# Nanobody substitutions at the surface of a bacterial ABM domain

A phenylalanine on one β-strand marks this site on a bacterial ABM domain-containing protein, with a leucine and a tryptophan a little further along the chain. The binder is a nanobody, numbered sequentially rather than by an antibody scheme. All structures here are computed, and each outcome comes from comparing predicted interfaces, with nothing measured.

Target: MEVFCVTVEYEGVRPSDNYTSFTLWATLEGARRALKQERKDILKKPGWSEDTIEADEDDRFSATIDEYYSESYNVTISKEPVHE

Starting nanobody: QVQLVESGGGLVQAGGSLRLSCAVSGRTSSTALLGWFRQAPGKEREFVATIVTIIDKTLYADSVKGRFTISRDTAKNMVFLQMNSLKIEDTALYYCAVAESAFGIILPRPESYDYWGQGTQVTVSS

At the start, the binder's CDR3 loop forms backbone hydrogen bonds with the target's Phe22 and Leu24, while CDR2 reaches those same residues as well as Glu80 and His83. Each round alters the binder and is compared with the reference, the best design so far.

Round 1. In CDR3, p.Ile105Val is predicted to be tolerated. Isoleucine only grazes the target's Phe22 and Thr23, and the shorter valine does the same, so the missing carbon probably contributes little. The starting design remains the reference.

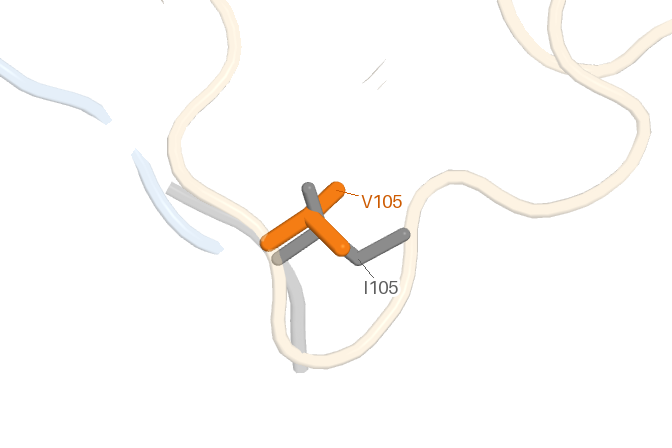
The site of p.Ile105Val, with the old side chain gray and the new one orange; target residues, blue in other close-ups, are too distant to be drawn. Here and below, any dashes link polar atoms that lie close in one sampled model; some don't hold up in repeat predictions, and the text doesn't count them.

Round 2. The CDR3 substitution p.Gly104Trp comes out behind in the prediction and is dropped. Glycine makes a backbone hydrogen bond with the target's Leu24, whereas the variant finds no reliable placement. The bulky indole may be hard to fit so near the strand.

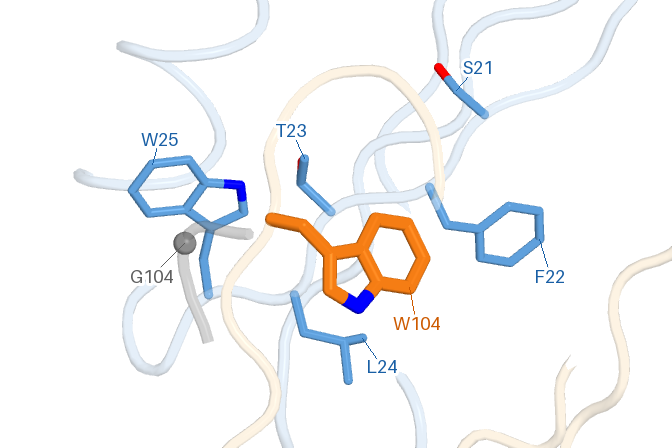
p.Gly104Trp, overlaid on the earlier pose, beside target residues Ser21 to Trp25.

Round 3. Further along CDR3, p.Pro108Asn is predicted to be advantageous and becomes the reference. Proline merely brushes the target's Thr20, Ser21 and Phe22. Asparagine hydrogen-bonds to the backbone of Thr20 and Phe22 and rests against Phe22. Its amide can both donate and accept hydrogen bonds, which plausibly suits an exposed strand backbone.

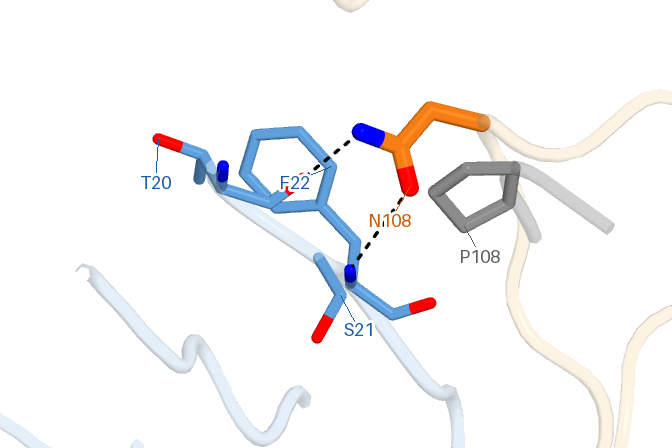
p.Pro108Asn with the target's Thr20, Ser21 and Phe22.

Round 4. Together, p.Lys57Met in CDR2 and p.Ile105Val come out ahead, and both are carried forward. Methionine gives up lysine's salt bridge to the target's Glu80, but still lies against that residue and adds nonpolar contact with Leu24. CDR2 also exchanges its hold on His83 for contacts with the target's Met1 and Val3. Position 105 stays marginal, so methionine is the likelier contributor, although it is not tested alone.

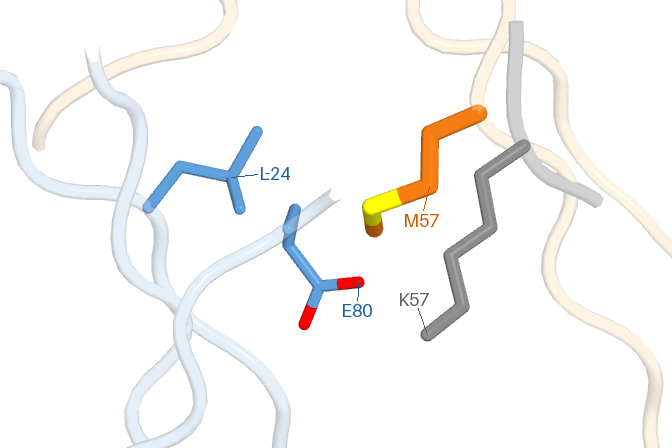
p.Lys57Met with the target's Leu24 and Glu80.

Round 5. The combination of p.Met57Lys, p.Phe103Leu and p.Ile106Pro is predicted to be damaging and is discarded. Lysine regains the salt bridge but leaves the target's Leu24. In CDR3, phenylalanine spans the target's Met1, Val3, Leu24, Trp25 and Ala26, while leucine keeps only Leu24 and Trp25. Proline retains contact with Thr23 but loses Ser21. Any of these losses could matter.

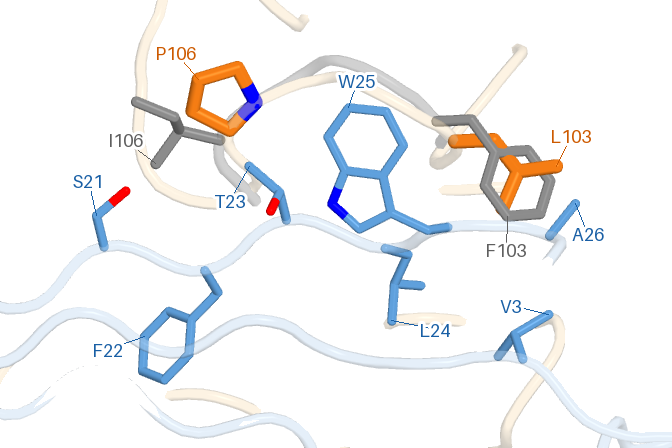
p.Phe103Leu and p.Ile106Pro with the target's Val3 and Ser21 to Ala26.

Round 6. With p.Thr31Phe in CDR1, p.Phe103Leu and p.Ile106Ser, the design falls far behind, and the reference stands. Leucine again covers less of the target. Small, polar serine only skims Phe22 and Thr23, where isoleucine lies against Ser21 and Thr23. Neither residue at binder position 31 makes lasting contact, and the round cannot divide the cost among the substitutions.

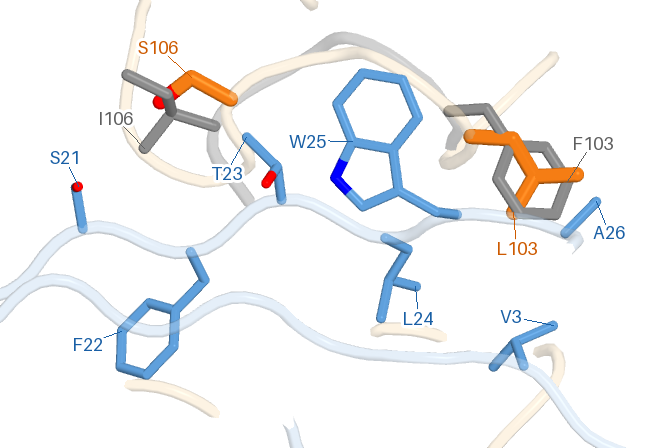
p.Phe103Leu and p.Ile106Ser with the target's Val3 and Ser21 to Ala26.

Round 7. On its own, p.Phe103Leu is predicted to be damaging and is not kept. Contacts with the target's Met1, Val3 and Ala26 disappear, though the binder's Asp56 now touches His83. In this loop context, the broad aromatic ring seems to fill the patch better than leucine.

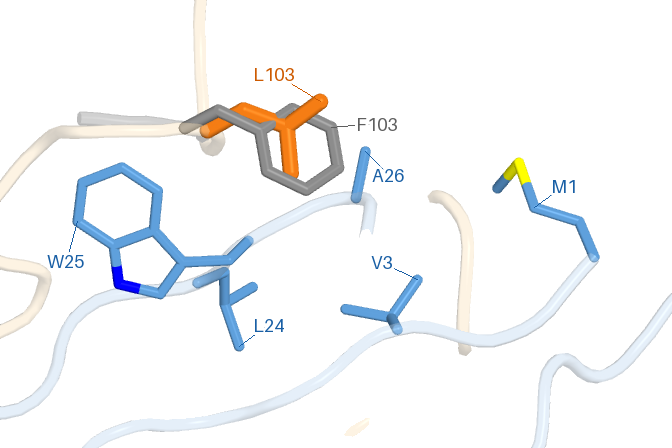
p.Phe103Leu among the target's Met1, Val3, Leu24, Trp25 and Ala26.

Round 8. Pairing p.Thr31Phe with p.Phe103Leu puts the design far behind the reference, which is retained. The contact changes match those of round 7, so the extra penalty points to Phe31. That residue has no stable contact with the target, and the interface does not explain its effect.

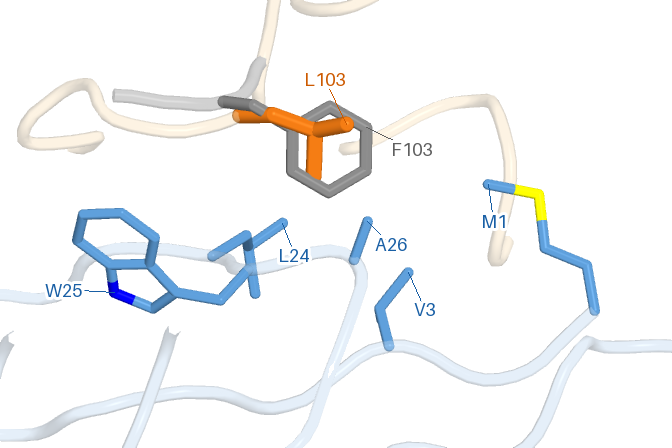
p.Phe103Leu, from the paired variant, with the target's Met1, Val3 and Leu24 to Ala26.

Round 9. For p.Thr31Phe with p.Gly104Pro, the prediction is strongly damaging, and neither is adopted. Glycine by now only grazes the target's Leu24, while proline lays its ring against Trp25. Phe31 again stays clear of the target. Since it accompanies the large losses in rounds 6 and 8, this result says little about proline itself.

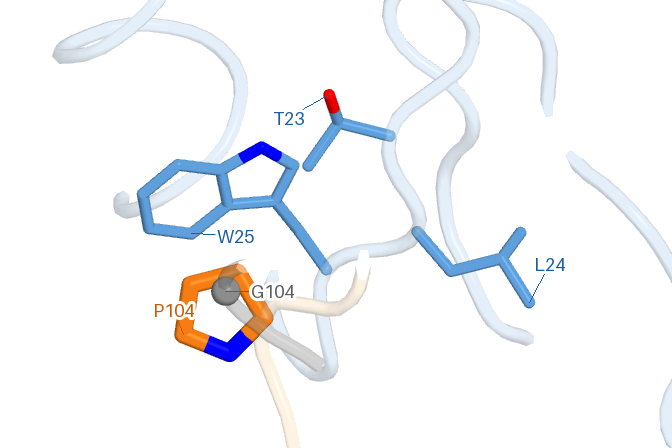
p.Gly104Pro beside the target's Thr23, Leu24 and Trp25.

Round 10. The substitution p.Phe103Met comes out behind, leaving the reference unchanged. Methionine reaches the target's Val3, Leu24 and Trp25 but misses Met1 and Ala26. A flexible nonpolar chain apparently replaces only part of the ring's coverage.

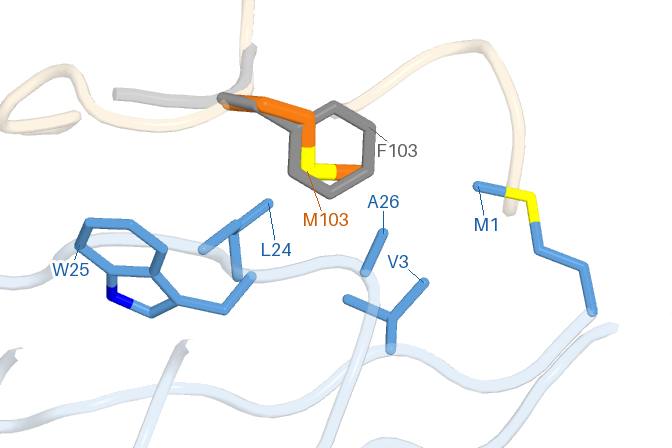
p.Phe103Met among the target's Met1, Val3, Leu24, Trp25 and Ala26.

Round 11. In CDR2, p.Ile55Val is predicted to be damaging and is set aside. Valine keeps isoleucine's contacts with the target's Val3 and Val82, and adds Glu80, Pro81 and a backbone hydrogen bond to His83. However, the binder's Val52 leaves Leu24 and its Ile54 leaves Met1. Gains along the target's tail may not repay those nonpolar losses.

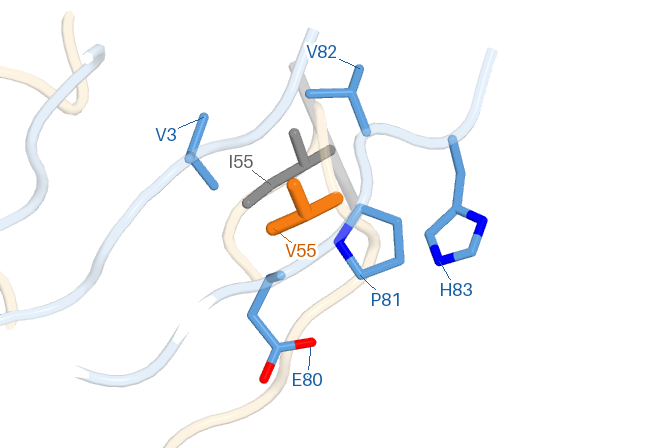
p.Ile55Val with the target's Val3 and Glu80 to His83.

Round 12. Combined in CDR3, p.Phe103Leu, p.Gly104Pro and p.Leu107Ala come out ahead and form the new reference. Leucine now reaches the target's Val3 and Ala26 as well as Leu24 and Trp25, and proline rests on Trp25. Alanine keeps the backbone hydrogen bond to Phe22 and the contact with Leu24, but no longer packs against Phe22. The binder's Leu33 meets Leu24 and its framework Phe47 meets Phe22, although its Asp62 approaches the like-charged Glu9. The smaller residue at 107 may let the surfaces close, but no substitution can take sole credit.

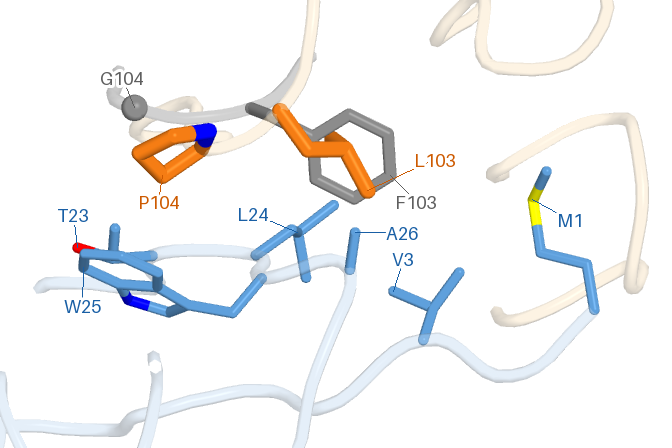
p.Phe103Leu and p.Gly104Pro with the target's Met1, Val3 and Thr23 to Ala26.

Round 13. The CDR2 pair p.Ile55Leu and p.Leu59Val is predicted to be severely damaging and is rejected. Binder residue 55 moves from the target's Val3 to Glu80, and the shorter Val59 keeps Phe22 but loses Cys5. The contacts gained by the binder's Leu33 and Phe47 also vanish, suggesting that shape matters even among similar nonpolar side chains.

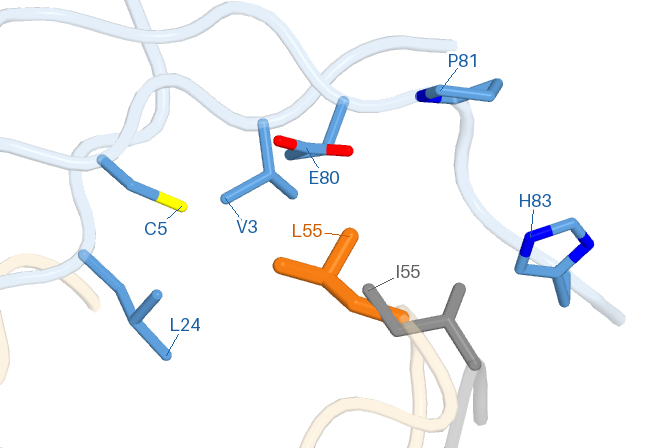
p.Ile55Leu, with the old binder overlaid on the new pose, near the target's Val3, Cys5, Leu24 and Glu80.

Round 14. A design with p.Met57Phe and p.Asn108Asp comes out far behind and goes no further. Phenylalanine packs against the target's Cys5, Leu24 and Glu80, where methionine makes only glancing contact. Aspartate keeps a hydrogen bond to the Phe22 backbone but loses that to Thr20. A carboxylate cannot donate to a backbone carbonyl and is costly to bury, which may explain the loss, though the added ring could also contribute.

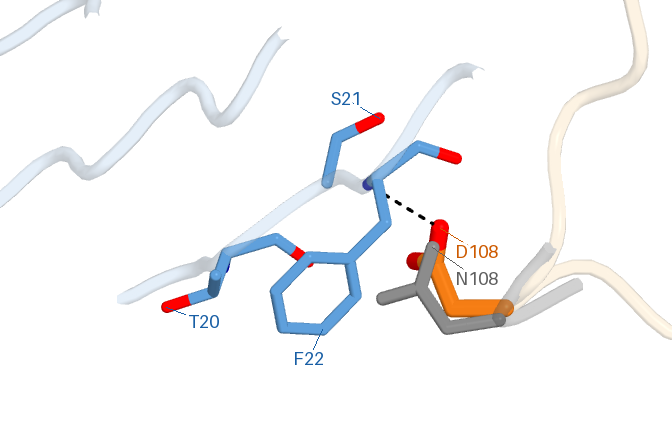
p.Asn108Asp with the target's Thr20, Ser21 and Phe22.

Round 15. The prediction places p.Leu59Tyr behind the reference, so leucine stays. Tyrosine preserves contact with the target's Cys5 and Phe22 and adds Leu24. The binder's Asp62 also trades its proximity to Glu9 for a hydrogen bond with Thr20. These apparently favorable changes do not account for the result.

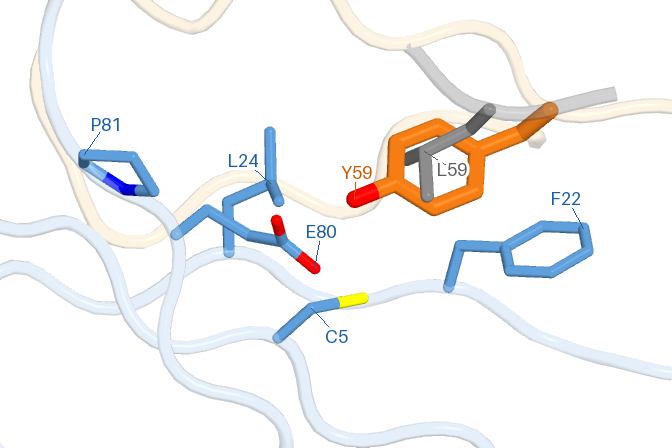
p.Leu59Tyr with the target's Cys5, Phe22, Leu24, Glu80 and Pro81.

Round 16. Introduced together, p.Pro104Arg and p.Ile106Thr are predicted to be highly damaging, and the reference holds. Arginine still touches the target's Trp25 and adds a backbone hydrogen bond with Leu24. Threonine meets Ser21, whereas isoleucine grazes Phe22 and Thr23. The binder shifts, however, and its Leu33 and Phe47 lose their contacts, which may outweigh the local gains.

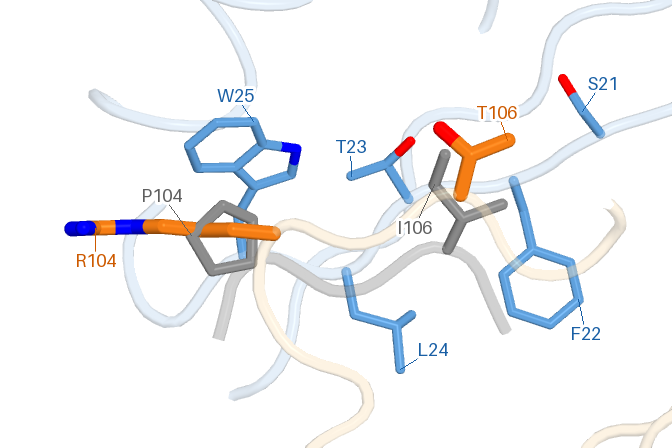
p.Pro104Arg and p.Ile106Thr beside target residues Ser21 to Trp25.

Round 17. The substitution p.Leu59Pro comes out behind and is not retained. Proline touches the target's Phe22 but not Cys5, and the binder's Leu33 and Ala107 both leave Leu24. New bonds from the binder's Asp56 to His83 seem insufficient to offset this thinner packing.

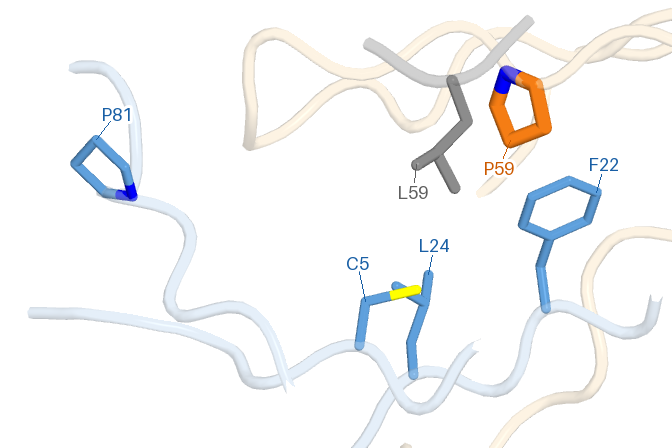
p.Leu59Pro with the target's Cys5, Phe22, Leu24 and Pro81.

The best design is that of round 12, carrying p.Lys57Met, p.Phe103Leu, p.Gly104Pro, p.Ile105Val, p.Leu107Ala and p.Pro108Asn. It comes out far ahead of the start in the prediction, with moderate confidence in the modelled interface.

Final nanobody: QVQLVESGGGLVQAGGSLRLSCAVSGRTSSTALLGWFRQAPGKEREFVATIVTIIDMTLYADSVKGRFTISRDTAKNMVFLQMNSLKIEDTALYYCAVAESALPVIANRPESYDYWGQGTQVTVSS

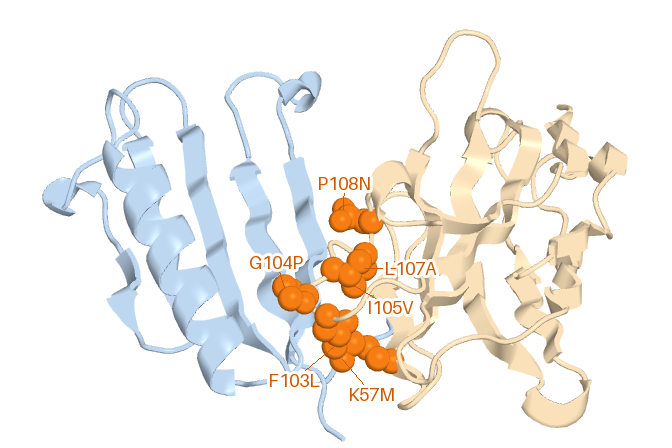
The final complex, with the target pale blue, the binder pale orange and substituted side chains as orange spheres.

Against this target, the predictions favor backbone pairing along the strand together with close nonpolar packing around Phe22 and Leu24. The binder's Val105 and Ala107 supply the backbone hydrogen bonds, and the neutral amide of Asn108 engages the target's Thr20 and Phe22. The binder's Phe47 and Leu59 cover Phe22, while its Leu33 and Val52 meet Leu24. Leucine is preferred at binder position 59, isoleucine at 55, and methionine probably over lysine at 57.

The target's patch from Val3 to Trp25 and Ala26 favors a large nonpolar side chain at binder position 103: phenylalanine in the earlier loop, or leucine when accompanied by Pro104 and Ala107. The predictions argue against Phe31, Trp104 and replacing Leu59 with tyrosine or proline. Asp108, Arg104 and polar residues at 106 are also suspect, though tested only in combinations. Extra contacts with the target's His83 do not appear to repay lost packing on Leu24.